The target is a bacterial DUF192 domain-containing protein: MAKLINERTNQVILEDLRIAETFFSRFRGLMGVKSIPENSGLMITPCNSVHCFFMKFPIDVIFLDKENRVVHIMDSVKPGSISPIVRKAKYVIEANAYILNEKLQIGDKLIFNN

The starting minibinder is: DDASSVFFSVALRREIIKLVAEYGLDPSELSEEEVLRLMLEAGERVLEEFRDDPEVRRLYREFARELEEELREFARQ

Modelled complex:
Amino acid sequence: MAKLINERTNQVILEDLRIAETFFSRFRGLMGVKSIPENSGLMITPCNSVHCFFMKFPIDVIFLDKENRVVHIMDSVKPGSISPIVRKAKYVIEANAYILNEKLQIGDKLIFNN
Amino acid sequence: DDASSVFFSVALRREIIKLVAEYGLDPSELSEEEVLRLMLEAGERVLEEFRDDPEVRRLYREFARELEEELREFARQ
């Protein structure tokens, strides 16, 4: 599991980041899951849009380009929501609501550290 | 390939929505196990409709393998 760090602030954003890169895990995402630990997140790669179908709790979603820069942020996305297609995005990171948006901004570069 | 994955994903979502309606389910109240079972049933429907497409067969096989592994964990409860 990797830690997610904001290069600009050197702040640890998430302590435990899981990666969904198989078709099943990317399609499933967090569907049906009751909750995740406060400082945990899920990276979905490749991915440039999300849906919150079957979601049980609100989430923060950030979209990143191939250079690990934040290109779009959706904060406190409610169950049942659908994002637009974010053409520049190569992957997304999902976490509990109110975790990601206060710790980063569009243009920030993220670092993944074991 | 990417196009086949997008196609399979769209078809899966369509079949899931149809199953929710057919069974009269409330998506917000489904357990994790129930969501996984719907996904498996939807995958079977997509495979049946597009059986002649080797990419659909490959994607279904991979999808079902992981999904069935997850379901076995719930069967132990």

Every structure and binding outcome described here is computed rather than measured.

What happens when the starting binder takes Ser31Asn in a loop, Val35Gly in helix 2, and Leu67Asn and Glu70Leu in helix 3? Binding is predicted to be severely impaired, and the start remains the parent. In the parent, Val35 rests on target Phe54, Leu67 and Glu70 meet target Phe24, and Glu70 pairs with target Arg28. The variant cannot be placed reliably, so lost hydrophobic packing is only a plausible explanation.

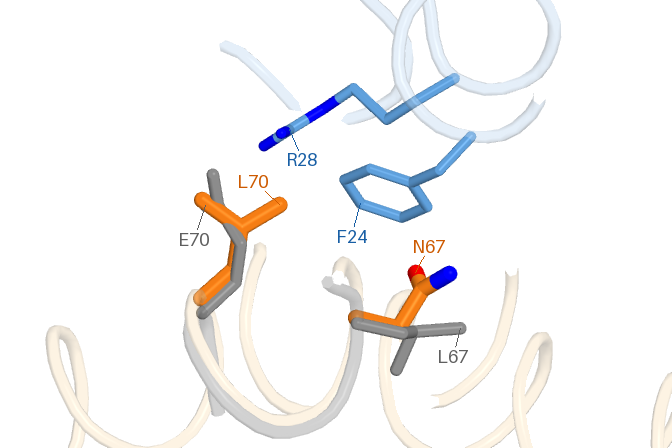
Glu70Leu and Leu67Asn overlaid on the parent's pose near target Phe24 and Arg28, with old side chains gray, new ones orange and target residues blue. Dashes in these pictures mark polar contacts in a single prediction; the discussion ignores those that don't recur across predictions.

How does helix 1 respond to Ser5Glu and Val20Thr? The pair is predicted to improve binding and is carried forward. Glu5 keeps serine's contact with target Phe23 and adds a salt bridge to target Arg26, while Thr20 only grazes target Phe54, where valine packed. The new charge pair is the likelier cause, though the trial does not separate the mutations.

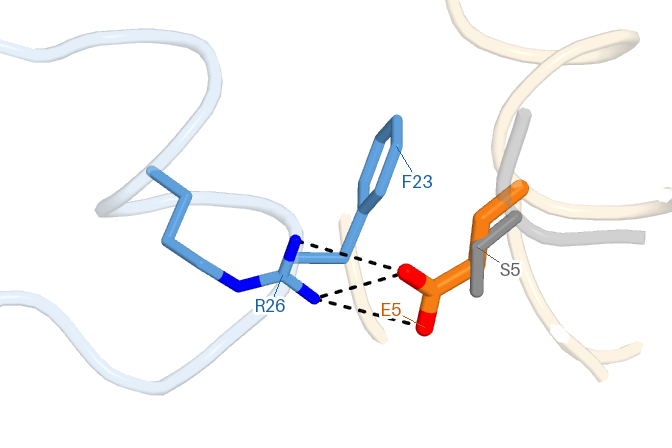
Ser5Glu beside target Phe23 and Arg26.

What follows from Glu5Val, Arg13Tyr, Leu30Asp and Met39Ile? They are predicted to impair binding greatly, so the parent stays. Tyr13 gains a hydrogen bond to target His51, but Val5 cannot pair with target Arg26. In the loop, Asp30 keeps its backbone bond to target Lys56 while losing leucine's packing on target Phe54. Met39 spanned target Phe24, Phe27, Arg28 and Met31, whereas the shorter, branched isoleucine reaches only Met31. These losses probably outweigh the gain.

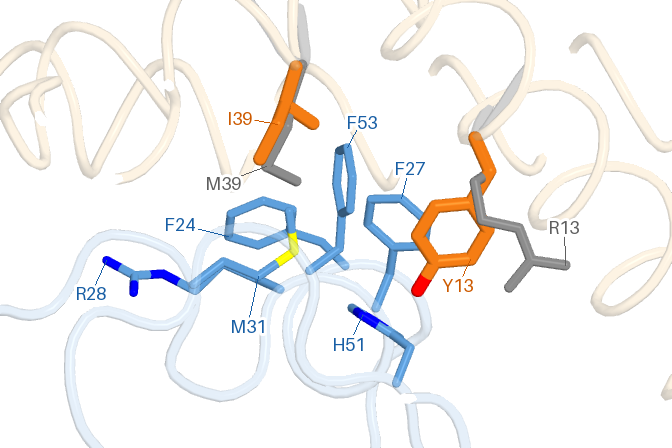
Met39Ile and Arg13Tyr with target Phe24, Phe27, Arg28, Met31, His51 and Phe53.

What does Ile16Met, in helix 1, do alone? Predicted binding improves, and this becomes the parent. Both side chains lie against target Phe27 and Phe54, and the binder's Met39 actually loses contact with target Phe24, so the contacts do not explain the gain. Flexible, unbranched methionine may simply fit better between the rings.

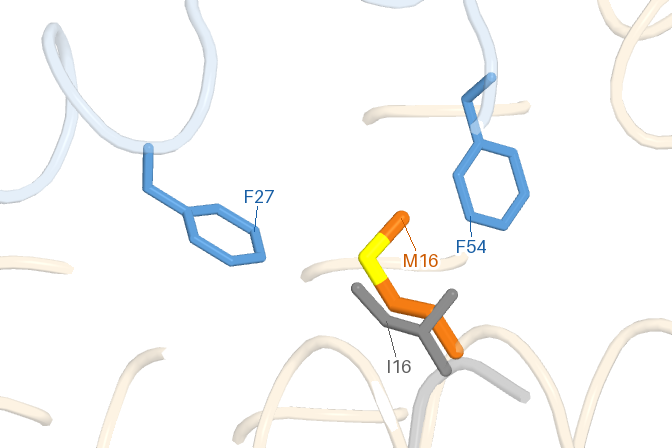
Ile16Met beside target Phe27 and Phe54.

Where do Glu5Gln, Ser9Val, Met39Ile and Leu67Trp lead? The prediction is sharply impaired binding, and none is kept. Val9 adds contact with target Phe27, and Trp67 stays on target Phe24. However, neutral Gln5 trades the salt bridge to target Arg26 for a hydrogen bond and leaves target Phe23, while Ile39 loses target Arg28 and Met31. Positions 5 and 39 are again suspects, though neither is isolated.

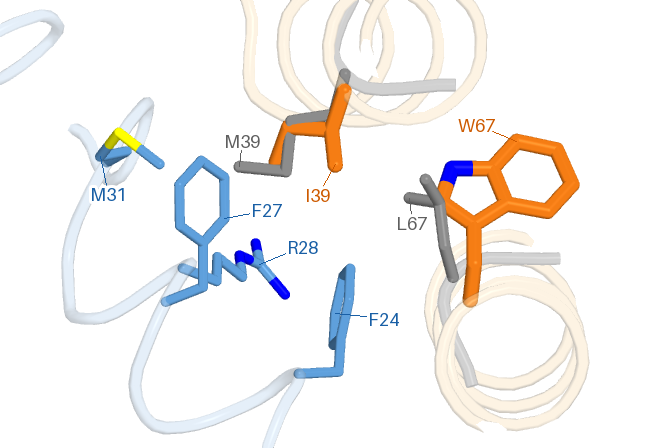
Met39Ile and Leu67Trp with target Phe24, Phe27, Arg28 and Met31.

And Glu5Asp, Leu12Asn, Ser28Ala and Leu67Phe together? This set is predicted to impair binding heavily and is dropped. No dependable pose emerges, leaving only the parent to reason from. Its Leu12 lies against target Phe23 and Phe27, an oily setting for polar asparagine, and aspartate has less reach than Glu5 toward target Arg26. The binder's Ser28 only brushes target Met55 and Lys56.

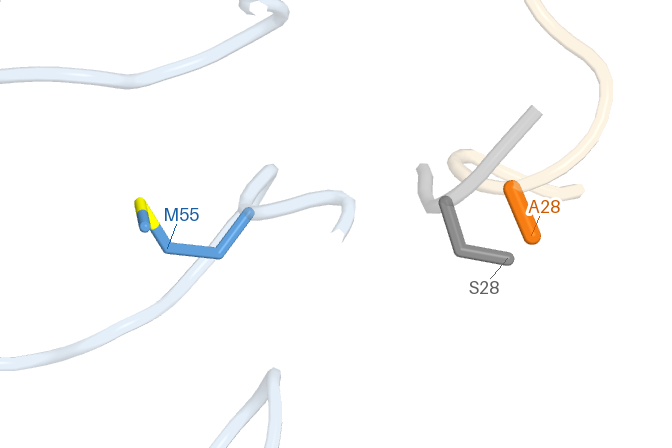
Ser28Ala overlaid on the parent's pose near target Met55.

What if helix 1 gains rings through Leu12Tyr and Thr20His? Modelled binding is impaired, and the parent stands. His20 touches target Phe54 as threonine does in the parent, but Tyr12 keeps target Phe27 while losing Phe23. Farther away, the binder's Glu66 loses its hydrogen bond to target Thr22, suggesting that the added bulk shifts how the binder sits.

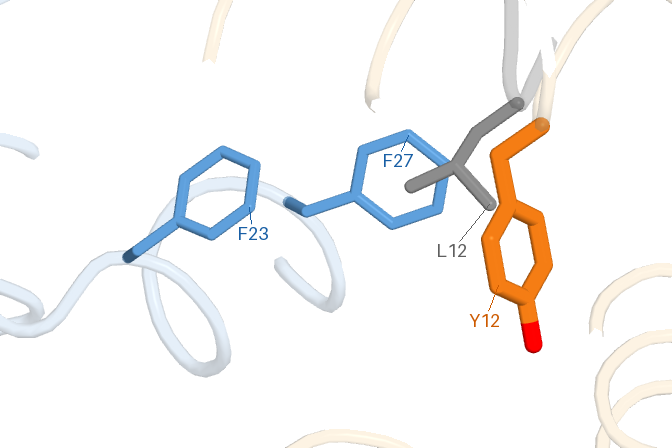
Leu12Tyr beside target Phe23 and Phe27.

How do Ser9Ala, Arg13Leu, Leu38Ile and Leu67Val fare? Predicted binding is essentially unchanged, so they are not adopted. Ala9 reaches target Phe27, and Leu13 adds target Phe27 and Phe54 to arginine's contacts with His51 and Phe53. Val67 still meets target Phe24, but Ile38 comes off target Phe54. The packing gained and lost may cancel.

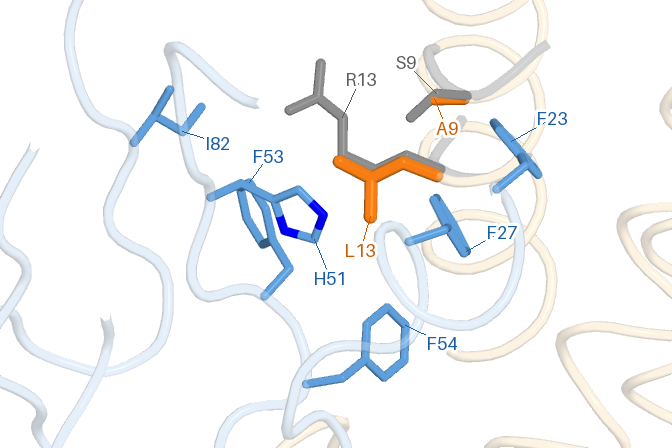
Arg13Leu and Ser9Ala with target Phe23, Phe27, His51, Phe53, Phe54 and Ile82.

What about Ile17Leu in helix 1 with Glu49Arg in helix 2? Computed binding holds level, and the parent is retained. Leu17 touches target Phe54 as well as isoleucine's partner, Phe53, while neither residue at position 49 has a lasting target contact. An added contact need not bring a predicted benefit.

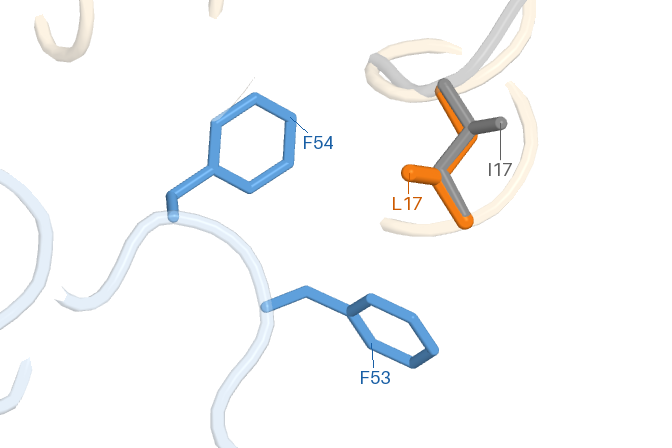
Ile17Leu beside target Phe53 and Phe54.

What comes of Glu29Tyr in the loop and Glu32Gln in helix 2? Little changes in predicted binding, and neither is kept. Position 29 skims target Lys56 either way. Gln32 gives up the salt bridge to target Arg28 but gains a backbone hydrogen bond with target Gly32 and packing on target Val33, which may compensate.

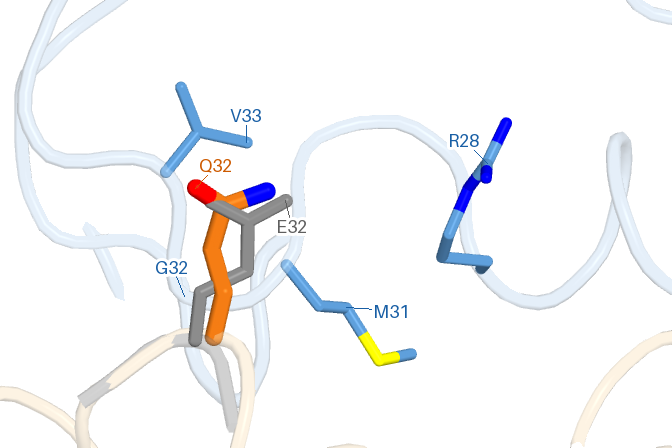
Glu32Gln with target Arg28, Met31, Gly32 and Val33.

How does the design take Arg13Lys and Leu38Ile? Binding is expected to stay about the same, and the parent continues. Lysine preserves arginine's positive charge and its packing against target His51 and Phe53. Ile38 again lets go of target Phe54, suggesting that this particular helix 2 contact is dispensable.

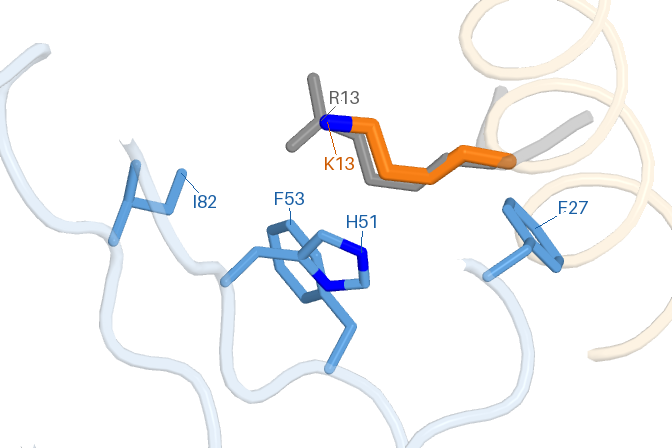
Arg13Lys with target Phe27, His51, Phe53 and Ile82.

What is the effect of Thr20Ile with Leu36Trp? They are predicted to impair binding severely and are discarded. Ile20 stays on target Phe54. In helix 2, Leu36 nestled against target Phe24 and Arg28, but tryptophan only skirts target Arg28 and Met31, and the binder's Glu32 loses its salt bridge to that arginine. The large indole probably does not fit leucine's space.

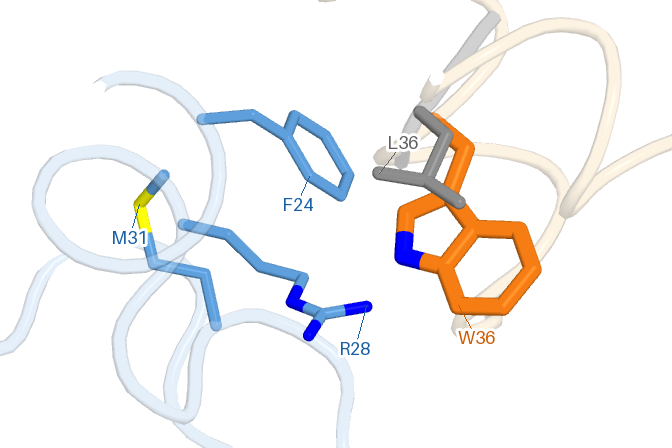
Leu36Trp with target Phe24, Arg28 and Met31.

What do Val10Ala, Arg13Leu, Ile17Leu and Glu70Ala do in combination? They are predicted to improve binding, giving a new parent. Leu13 keeps target His51 and Phe53, Leu17 adds target Phe54, and the binder's Glu29 gains a backbone bond to target Lys56. Ala70 retains target Phe24 without the salt bridge to target Arg28, while position 10 stays clear of the interface. Both leucines appeared separately in neutral trials, so no single mutation can take the credit.

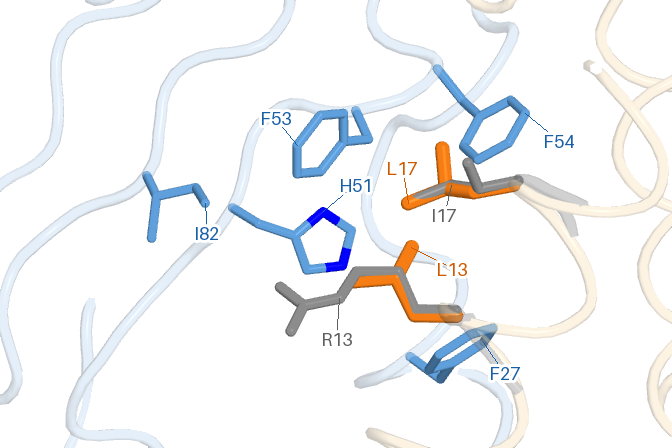
Arg13Leu and Ile17Leu with target Phe27, His51, Phe53, Phe54 and Ile82.

Where do Ser4Ala in helix 1 and Glu68Arg in helix 3 leave things? Predicted binding is much as before, and the parent is unchanged. Neither position holds a stable contact with the target before or after mutation, which plausibly explains why even a charge reversal is tolerated.

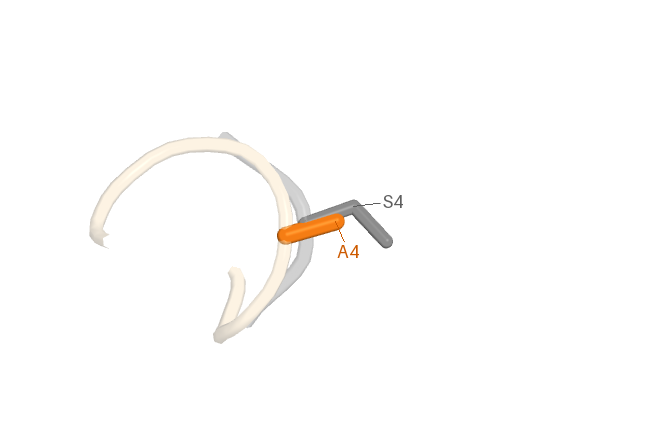
Ser4Ala, with no target residue near enough to draw.

What results from Glu5Gly, Leu12Gly, Leu36Val and Phe74Tyr? Modelled binding is greatly impaired, and the set is rejected. The variant's placement is uncertain, but glycine removes the side chains that paired with target Arg26 and covered target Phe23 and Phe27, and may also loosen helix 1. Valine shortens the side chain that met target Phe24 and Arg28, whereas the binder's Phe74 had hardly any contact to lose.

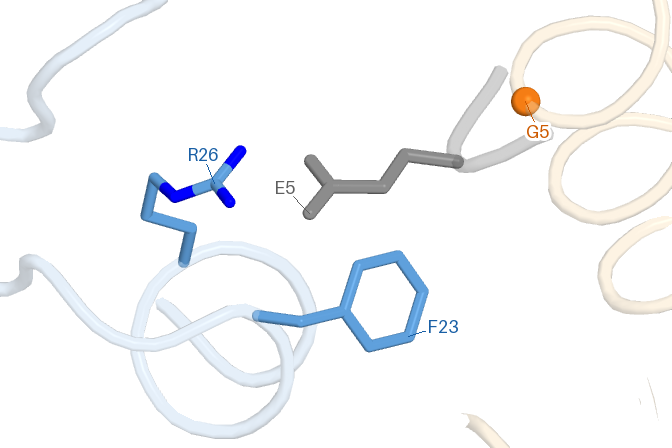
Glu5Gly overlaid on the parent's pose near target Phe23 and Arg26.

How do Glu5Thr, Leu17Phe, Ser31Glu and Glu32Gly compare with the parent? They are predicted to impair binding and are left behind. Phe17 keeps target Phe53 and Phe54, and Glu31, like serine, only brushes target Gly32 and Lys56. Binder positions 5 and 32 lose their salt bridges to target Arg26 and Arg28, respectively. That is a likely cost, especially as glycine lacks the packing that Gln32 offered earlier.

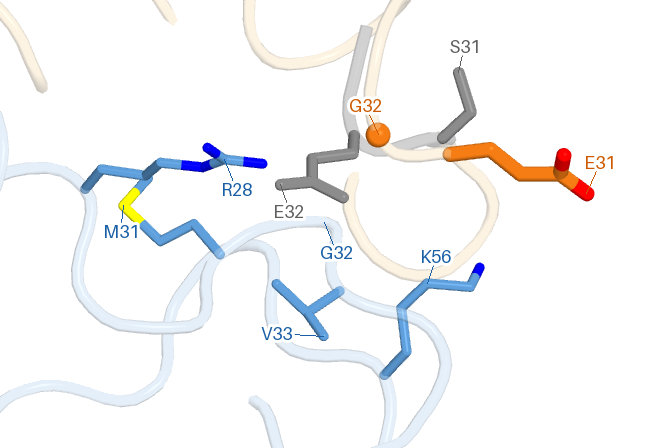
Glu32Gly and Ser31Glu with target Arg28, Met31, Gly32, Val33 and Lys56.

What happens with Pro27Leu in the loop and Leu67Arg in helix 3? A large impairment of binding is predicted, so the parent remains. Pro27 rested on target Phe54 and Leu67 on target Phe24, but the variant has no trustworthy pose to compare. Losing proline may relax the loop, and arginine may bring charge into a hydrophobic spot.

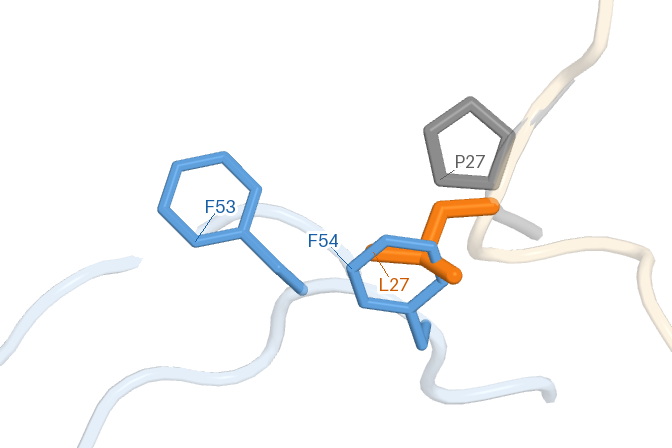
Pro27Leu overlaid on the parent's pose near target Phe53 and Phe54.

The best design carries Ser5Glu, Val10Ala, Arg13Leu, Ile16Met, Ile17Leu, Val20Thr and Glu70Ala. Its interface is confidently modelled, and it is predicted to bind far better than the start.

Its sequence is: DDASEVFFSAALLREMLKLTAEYGLDPSELSEEEVLRLMLEAGERVLEEFRDDPEVRRLYREFARELEEALREFARQ

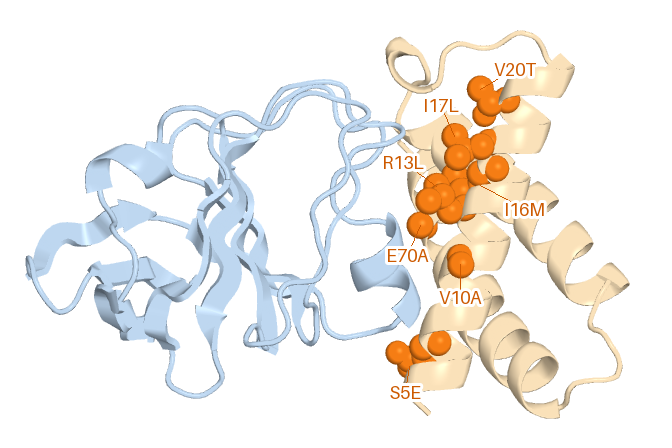
The final complex, with the target pale blue, the binder pale orange and side chains that differ from the start as orange spheres.

So what does this target want? The predictions favor hydrophobic cover for its Phe23, Phe24, Phe27, Phe53 and Phe54. The binder supplies this through Phe8, Leu12, Leu13, Met16 and Leu17 in helix 1, Pro27 and Leu30 in the loop, Val35, Leu36 and Met39 in helix 2, and Phe63 and Leu67 in helix 3. Only the preference for methionine over isoleucine at 16 is tested alone. Around this core, the predictions favor glutamate at binder position 5 for target Arg26, glutamate or glutamine at 32, and a loop backbone that bonds to target Lys56.

Binder position 13 accepts leucine, arginine or lysine, and position 70 can do without its charge. With the caution that these mutations came in groups, the predictions argue against replacing Glu5, Leu12 or Pro27, and against aspartate at 30, glycine at 32 or 35, tryptophan at 36, isoleucine at 39, and polar or aromatic side chains at 67.